# Mutations in a minibinder against gluconokinase

The target was gluconokinase from Pseudomonadota.

Target sequence: MTAASRVRFQQRPVVVVMGVSGSGKSTIGAALALRLGLPFLDADDYHPPANVDKMSRGVPLTDTDRWPWLTALGGAMREQADQVGGVIAACSALKRAYRQHLAEAVGLPLVSVLLDGDRDLLLRRMQARRDHYMPPSLLDSQIADLEHPAEDEPVLILSIDQDVDDLVDTAAQALARLTP

Starting binder sequence: MSFLEELKILLERAQRILRRLMETHREAFEGLFRRVAEIYARPEEDLRGYGKEFFERIRNIEISDYGIDPDLYYAVRDLKREVREWYYRLARS

Predicted structure:
Amino acid sequence: MTAASRVRFQQRPVVVVMGVSGSGKSTIGAALALRLGLPFLDADDYHPPANVDKMSRGVPLTDTDRWPWLTALGGAMREQADQVGGVIAACSALKRAYRQHLAEAVGLPLVSVLLDGDRDLLLRRMQARRDHYMPPSLLDSQIADLEHPAEDEPVLILSIDQDVDDLVDTAAQALARLTP
Amino acid sequence: MSFLEELKILLERAQRILRRLMETHREAFEGLFRRVAEIYARPEEDLRGYGKEFFERIRNIEISDYGIDPDLYYAVRDLKREVREWYYRLARS
């Protein structure tokens, strides 16, 4: 079997997988990228040194701190889309303003995939997959920060109450329908 | 170097990095450390079967939400990249 038998898109798929820490952004994002033969980018790789230093001191990042980070990620996503025809990134992107900034920085239609689940589901999912444990205070802070996408945002919402392979299949199929 | 030799080196490096993360964030990383150590301790003939799990667990580390030393931040980032590249070579072969 060749890569040519995989799902095909008529547009360059540019996708950000988002959700709170522990929702499986990197798991789903990387698996989806592998399934589709696309590059995967982790937003954690794109923080400027000033942000890394600030985070090391336990100081919360401001929105102003986040703009250069999201610009760098969006630029990298654009470069991959131009070079190889698509890209999948993982980024928390919890606020609508961050998602808007990222979309502007990419400069191409951006589809968000929100990995959705309540607190208990997130904890069960992490436990079942033997992922690292996220402290409850960090999880609760992330849940409080999450601004669910509005109806005017191009978003695919996927419940995390599924196996990884099923989530990836659903995402791939839905993305093919959204991007032709 | 063989893919198994590379896996052993990456498992050792992951354990060192996770031990450092536990110095300040034990609750967050102790479970992952124990699992990586368990994989590393498997008999050599079984170890090949754990490569996918190791990759998946390292990929899932999220460090932007933790106050960690910058050198450790970059060590985690580099580990994640190298484990991903190792696994992708394995998946292609």
């Amino acid at each position: 079997m060749t890569a040519a038998s995989r799902v095909r898109f008529q547009q360059r798929p540019v996708v950000v997988v988002m959700g709170v820490s522990g929702s499986g952004k990197s798991t789903i994002g990387a698996a989806l990228a592998l399934r589709l033969g696309l590059p995967f980018l982790d937003a954690d790789d794109y923080h400027p040194p000033a942000n890394v230093d600030k985070m090391s001191r336990g100081v919360p990042l401001t929105d102003t701190d986040r703009w250069p980070w999201l610009t760098a990620l969006g630029g990298a996503m654009r470069e991959q889309a131009d070079q190889v025809g698509g890209v999948i990134a993982a980024c928390s992107a919890l606020k609508r303003a961050y998602r808007q900034h990222l979309a502007e920085a990419v400069g191409l239609p951006l589809v968000s995939v929100l990995l959705d689940g309540d607190r208990d589901l997130l904890l069960r999912r992490m436990q079942a997959r033997r992922d690292h444990y996220m402290p409850p205070s960090l999880l609760d802070s992330q849940i409080a920060d999450l601004e669910h996408p509005a109806e005017d945002e191009p978003v695919l919402i996927l419940s995390i109450d599924q196996d990884v392979d099923d989530l990836v299949d659903t995402a791939a199929q839905a993305l093919a329908r959204l991007t032709p | 170097m063989s893919f198994l030799e590379e896996l052993k080196i990456l498992l050792e490096r992951a354990q060192r990095i996770l031990r450092r993360l536990m110095e300040t964030h034990r609750e967050a990383f102790e479970g992952l450390f124990r699992r990586v150590a368990e994989i590393y301790a498997r008999p050599e003939e079984d170890l090949r079967g754990y490569g996918k799990e190791f990759f998946e667990r390292i990929r899932n580390i999220e460090i932007s939400d933790y106050g960690i030393d910058p050198d450790l931040y970059y060590a985690v980032r580099d580990l994640k990249r190298e484990v991903r590249e190792w696994y992708y070579r394995l998946a292609r072969s």

All structures were predicted, and every change in binding was computed from those modelled interfaces rather than measured.

## Round 1: alanine 28 to glutamate, serine 64 to glutamate

With both glutamates introduced, predicted binding stayed about level, and the starting design remained the current lead. Binder Ala28 had formed a backbone hydrogen bond with target Tyr133, and binder Ser64 a hydrogen bond with target Asp44. The variant could not be placed reliably, so the fate of these bonds was unknown.

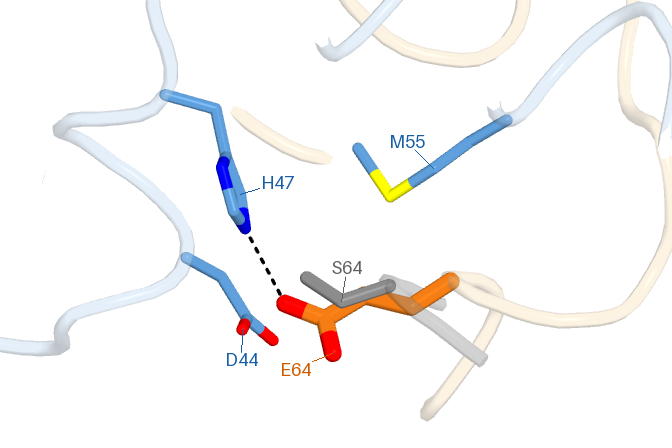
Serine 64 to glutamate, with the old side chain gray, the new one orange, and target Asp44, His47 and Met55 blue. In every panel, a dashed line is a polar contact in that particular model; the text goes by what most predictions agree on, which may be fewer bonds.

## Round 2: glutamate 27 to tyrosine, arginine 59 to lysine

These mutations seemed to hurt predicted binding and were dropped. Binder Glu27 had rested against target Tyr133, while binder Arg59 lay on target Ser26 and Thr27 and hydrogen-bonded to the Ser26 backbone. Lysine keeps the charge but changes the bonding geometry; without a dependable pose, however, neither mutation could be blamed.

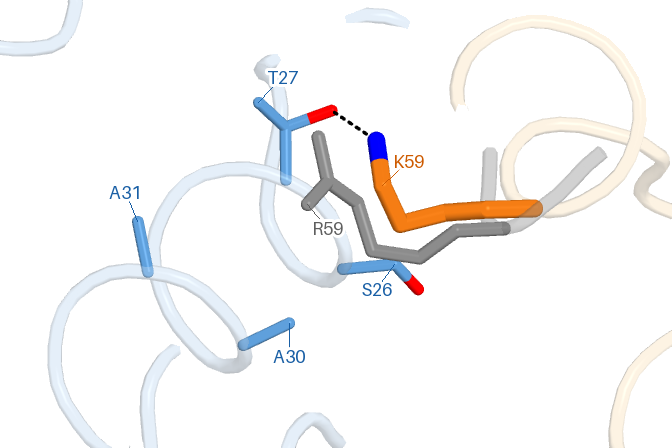
Arginine 59 to lysine beside target Ser26, Thr27 and Ala30.

## Round 3: glutamate 27 to serine, isoleucine 63 to arginine

This variant was predicted to be affinity-lowering and was set aside. Serine shortened the side chain that had met target Tyr133, and arginine put a long, charged group where binder Ile63 had only grazed target Asp44. Although a salt bridge was chemically plausible, the uncertain pose gave no evidence of one.

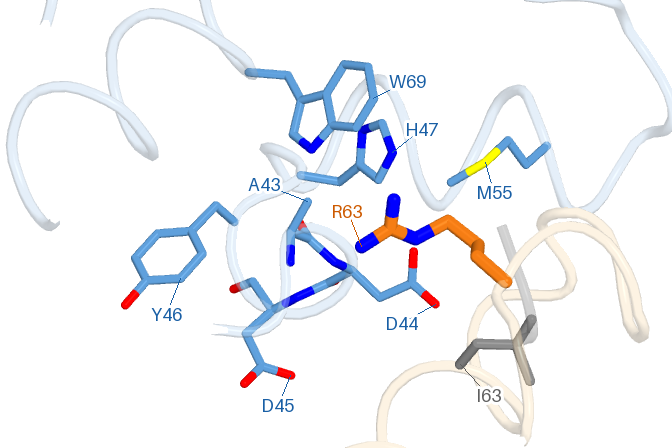
Isoleucine 63 to arginine, laid onto the earlier design's pose, near target Asp44, Asp45 and His47.

## Round 4: glutamate 27 to phenylalanine, glutamate 62 to aspartate

The computed verdict on this pair was reduced binding, so the current lead stood. Besides the Glu27 contact with target Tyr133, it put at risk binder Glu62's hydrogen bonds to target Ser21 and the Gly22 backbone, and its salt bridge with target Lys25. The shorter aspartate may have fallen short of these partners, though no reliable structure confirmed this.

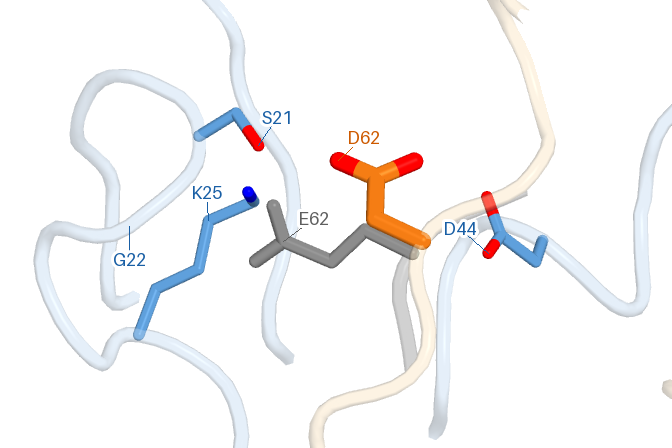
Glutamate 62 to aspartate beside target Ser21, Gly22 and Lys25.

## Round 5: aspartate 69 to asparagine, proline 70 to aspartate

This variant was expected to bind less tightly than the current lead and was not kept. Binder Pro70 had packed against target Ser56, which binder Asp69 only brushed. Exchanging a rigid ring for a charged side chain could have unsettled the start of the binder's fourth helix, but the new arrangement was unresolved.

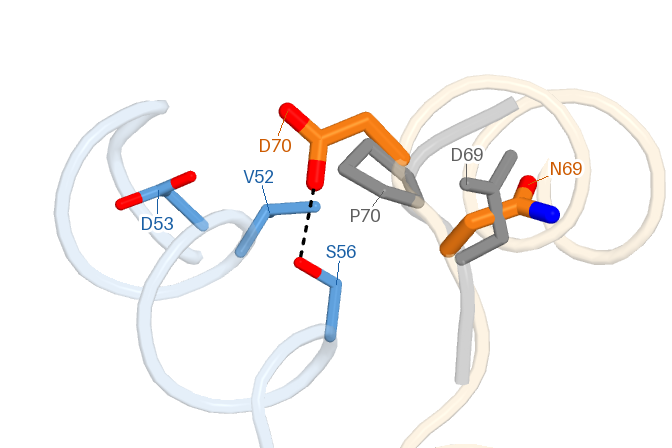
Proline 70 to aspartate and aspartate 69 to asparagine near target Val52, Asp53 and Ser56.

## Round 6: asparagine 60 to aspartate, tyrosine 74 to leucine

Modelled affinity with these mutations appeared lower than that of the current lead, which was retained. Binder Asn60 had hydrogen-bonded to target Thr27, and binder Tyr74 had leaned on target Val52. Aspartate lacks the amide's donor group and leucine offers less surface than tyrosine; with no trustworthy pose, either remained a possible cause.

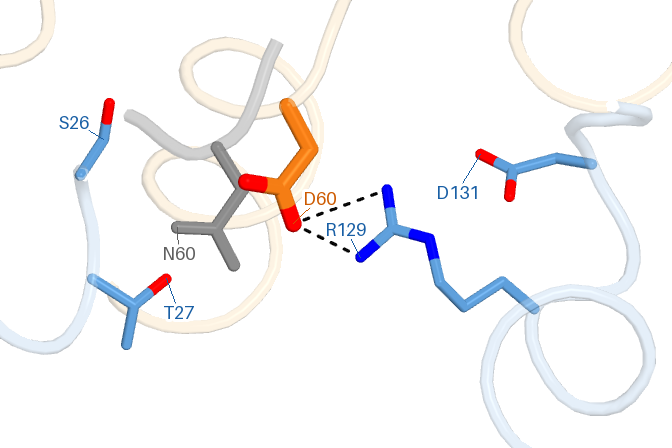
Asparagine 60 to aspartate near target Thr27, Arg129 and Asp131.

## Round 7: glutamate 27 to phenylalanine, asparagine 60 to threonine

Predicted binding went down with this pair, which was discarded. The replaced residues had contacted target Tyr133 and Thr27, respectively, and their successors could not be positioned with confidence. Every variant altering binder Glu27 had fared worse, but always alongside a second mutation, leaving its own importance unproven.

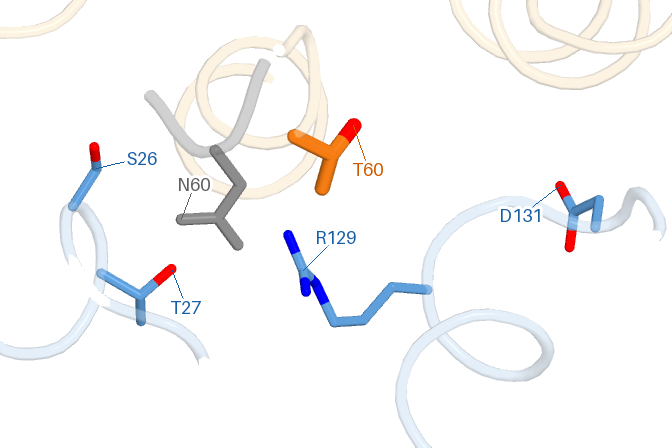
Asparagine 60 to threonine near target Ser26, Thr27 and Arg129.

## Round 8: serine 64 to isoleucine, glycine 67 to threonine

Together these mutations seemed not to matter for predicted binding, and neither was adopted. Binder Ile64 traded the hydrogen bond to target Asp44 for packing against Met55, and binder Thr67 met target Ser56 and Arg57. Binder Arg84 and Tyr88 reached target Phe40 and Leu34, while binder residues 27 to 29 lost target His132 and Tyr133. Gains and losses may have cancelled.

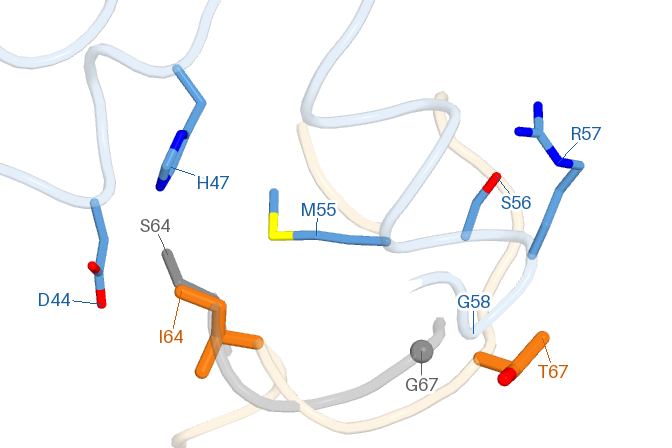
Glycine 67 to threonine and serine 64 to isoleucine near target Asp44, Met55, Ser56 and Arg57.

## Round 9: serine 64 to alanine, aspartate 69 to asparagine

This variant was computed to be roughly affinity-preserving, leaving the current lead in place. Binder Ala64 gave up the bond to target Asp44 and merely skimmed Met55, while position 69 still grazed target Ser56. Binder Arg84 gained a salt bridge with target Asp45, perhaps offsetting the contacts that binder Glu27, Ala28 and Leu32 lost with target Tyr133 and His132.

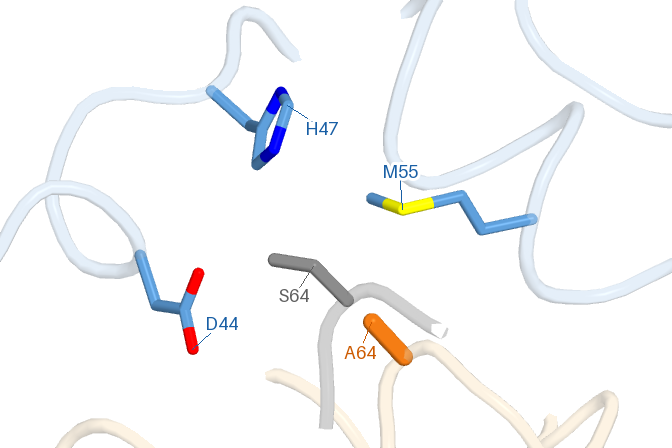
Serine 64 to alanine beside target Asp44, His47 and Met55.

## Round 10: isoleucine 68 to lysine, proline 70 to histidine

The predicted verdict on these mutations was reduced binding, and both were rejected. Binder Ile68 had lightly touched target Met55 and Ser56, with binder Pro70 set against the latter. No dependable pose emerged; loss of the proline's rigidity would fit round 5 too, but the new lysine could equally have been responsible.

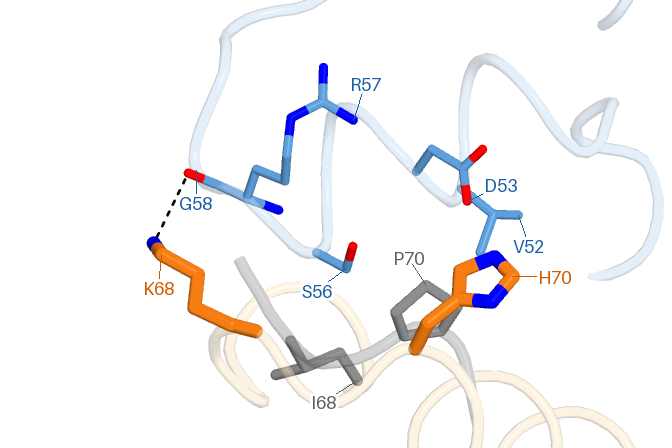
Proline 70 to histidine and isoleucine 68 to lysine near target Val52, Ser56 and Arg57.

## Round 11: glycine 67 to alanine, aspartate 69 to proline

This variant was expected to bind far more tightly and became the current lead. Like their predecessors, binder Ala67 only brushed target Met55, Ser56 and Gly58, and binder Pro69 only brushed Ser56. Elsewhere, binder Pro70 gained target Val52, binder Arg57 exchanged a bond to the target Arg129 backbone for packing against Asp131, and binder Phe29 and Leu32 left target His132.

These shifts hardly explained so large a gain. Alanine and proline both restrict backbone freedom, so the pair may have held the loop in a shape suited to the target.

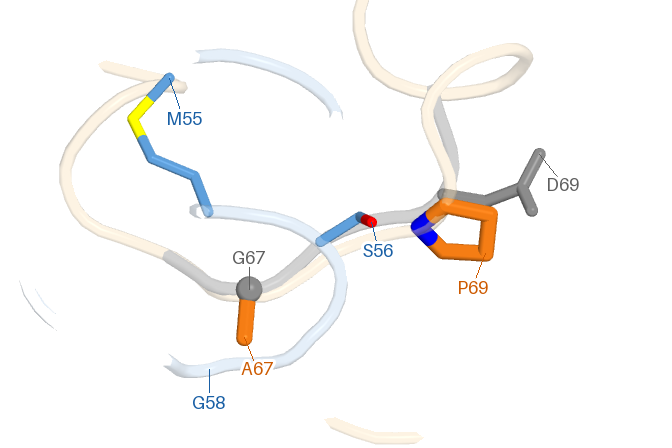
Glycine 67 to alanine and aspartate 69 to proline beside target Met55, Ser56 and Gly58.

## Round 12: glutamate 56 to asparagine, aspartate 65 to glutamate

Modelled affinity with this pair appeared far lower than that of the current lead, which stood. Binder Glu56 had made no consistent contact, whereas binder Asp65 had hydrogen-bonded to target Ser21 and Gln142 and rested on Leu138. The longer glutamate may have misaligned those bonds, although the pose was uncertain and neither mutation was tested alone.

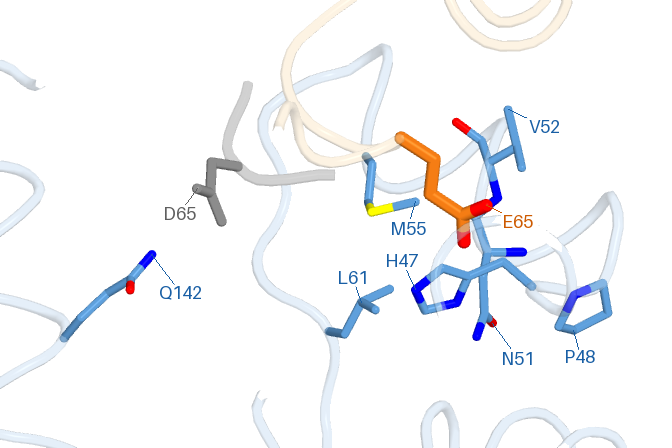
Aspartate 65 to glutamate, laid onto the earlier design's pose, with target His47, Met55 and Gln142.

## Round 13: isoleucine 63 to valine, serine 64 to glutamate

Computed binding fell with these mutations, and they were abandoned. Binder Val63 lost a faint contact with target Asp44. Binder Glu64 hydrogen-bonded to target His47 and lay against Met55, but placed a negative charge near Asp44, serine's former partner. Repulsion may have contributed, though the same glutamate had been tolerated in a different background in round 1.

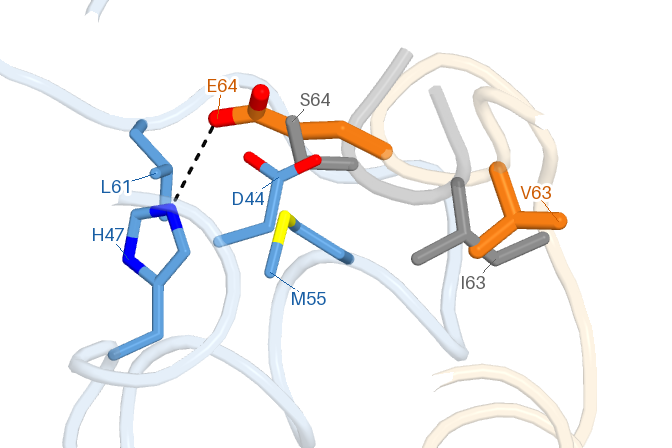
Serine 64 to glutamate and isoleucine 63 to valine near target Asp44, His47 and Met55.

## Round 14: alanine 67 to glutamate, tyrosine 74 to aspartate

This pair seemed to hurt predicted binding severely and was dropped. Binder Ala67 had skimmed target Met55, Ser56 and Gly58, and binder Tyr74 had covered target Val52. Carboxylates are costly to strip of water beside nonpolar side chains, a plausible explanation that the unresolved pose could not confirm.

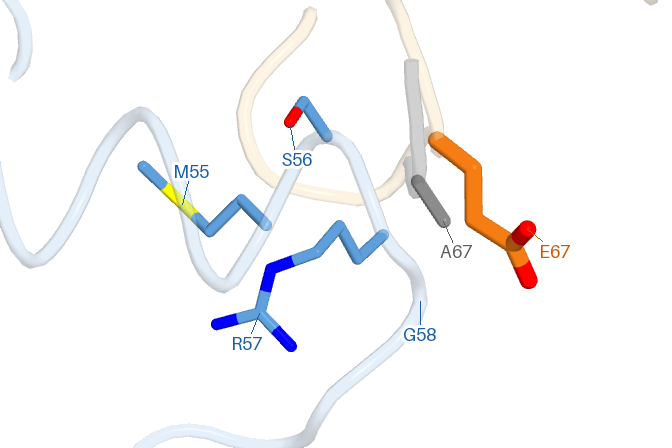
Alanine 67 to glutamate beside target Met55, Ser56, Arg57 and Gly58.

## Round 15: glutamate 62 to leucine, proline 70 to tyrosine

This variant was predicted to be strongly affinity-lowering and was not kept. Leucine could not reproduce binder Glu62's polar bonds with target Ser21 and Lys25, and tyrosine added bulk where binder Pro70 had fitted against target Val52 and Ser56. Either might have caused the decline; no reliable complex was obtained.

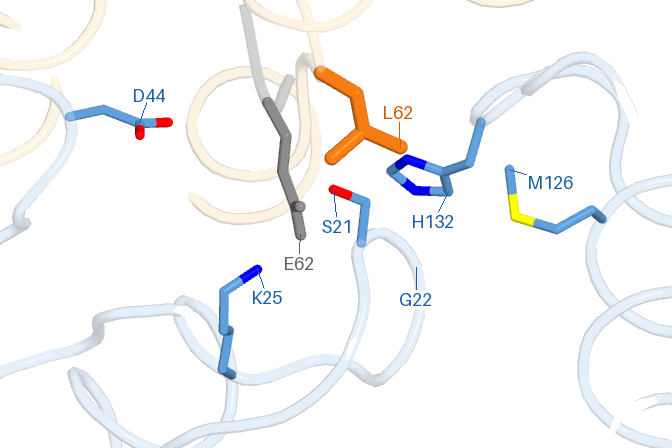
Glutamate 62 to leucine near target Ser21, Lys25 and His132.

## Round 16: glutamate 62 to glutamine, tyrosine 73 to methionine

The computed verdict on this pair was greatly reduced binding, and the current lead held. Glutamine removed the charge that had paired with target Lys25. Methionine lacked binder Tyr73's hydroxyl, bonded to the target Asp44 backbone, and its ring, seated on Val52 and Met55. The pose was again uncertain, but every replacement of Glu62 had accompanied a decline, suggesting that both its length and charge mattered.

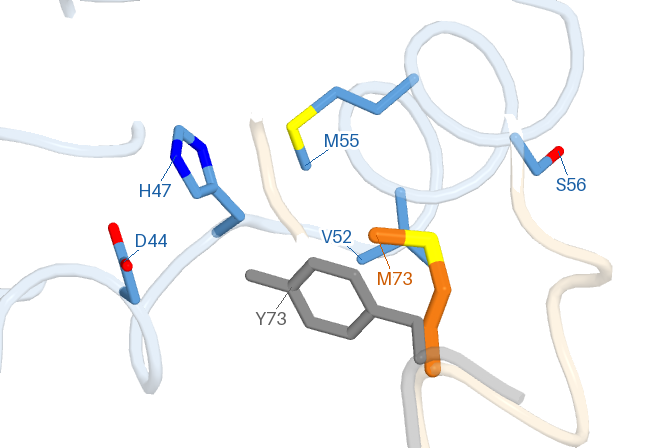
Tyrosine 73 to methionine beside target Asp44, Val52 and Met55.

## Round 17: arginine 59 to leucine, asparagine 60 to glycine

This variant was expected to bind far more tightly than the current lead and replaced it. Binder Leu59 kept the packing against target Ser26 and Thr27 without arginine's hydrogen bond, and binder Gly60 bonded to Thr27 through its backbone. Binder Phe55 gained target Ala30, the binder Glu56 backbone bonded to target Thr27, and binder Phe29 recovered target His132. Together, the smaller residues may have let the third helix settle closer.

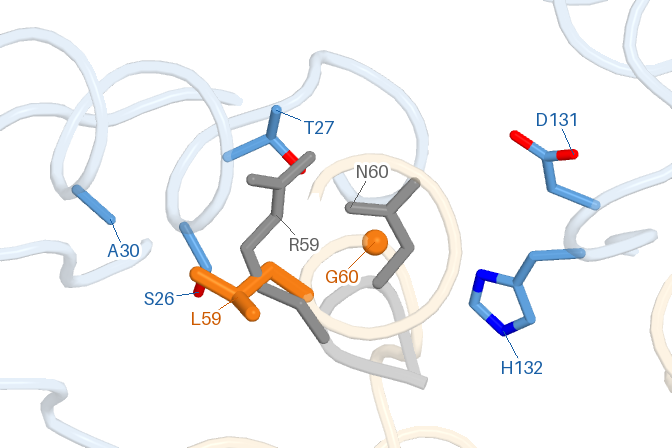
Arginine 59 to leucine and asparagine 60 to glycine near target Ser26, Thr27 and Ala30.

## Round 18: tyrosine 88 to methionine, alanine 91 to leucine

Modelled affinity with these mutations appeared far lower, and they were discarded. Binder Met88 still touched target Ala30 and Leu34 and added Ala33, but lost tyrosine's hydrogen bond to the Ala30 backbone. Binder Leu91 kept target Leu34 and added Ala31, while binder Tyr87 lost Leu34. The missing bond, or crowding by leucine, may have outweighed the extra packing.

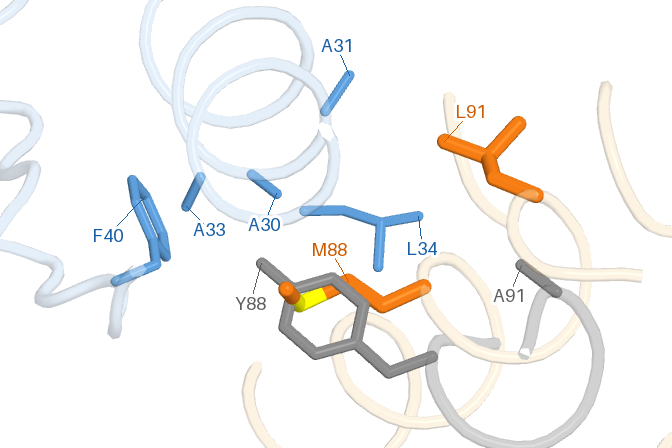
Tyrosine 88 to methionine and alanine 91 to leucine near target Ala30, Ala31, Ala33 and Leu34.

## The resulting design

The best design combined the mutations of rounds 11 and 17, carrying Leu59, Gly60, Ala67 and Pro69, and was predicted to bind far better than the start.

Final sequence: MSFLEELKILLERAQRILRRLMETHREAFEGLFRRVAEIYARPEEDLRGYGKEFFERILGIEISDYAIPPDLYYAVRDLKREVREWYYRLARS

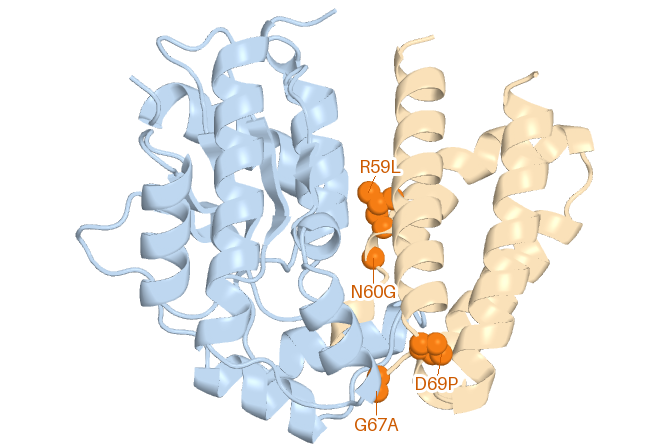
The final complex, with the target pale blue, the binder pale orange, and side chains that differ from the start as orange spheres.

## What the target wants from a binder

The predictions favored precisely sized acids in the binder's loop: Glu62 for target Ser21, Gly22 and Lys25, and Asp65 for target Ser21 and Gln142. They also favored the compact, less flexible pair Ala67 and Pro69, and Leu59 with Gly60 where the third helix crossed target Ser26 and Thr27. Binder residues 27 to 29 supplied packing and a backbone bond at target His132 and Tyr133.

Along the fourth helix, the preferred design set Pro70, Tyr73 and Tyr74 around target Val52, paired Lys80 with target Asp42, and gathered Tyr87, Tyr88 and a small Ala91 on target Leu34. Tyrosine suited positions 73 and 88, where it both packed and bonded to the target backbone.

The predictions disfavored resizing or neutralizing Glu62, lengthening Asp65, replacing Pro70 or tyrosines 73, 74 and 88, and adding acids near target Val52. Binder position 64 was more permissive, though glutamate there risked repelling target Asp44. Because all mutations came in pairs, each single-position preference remained an inference.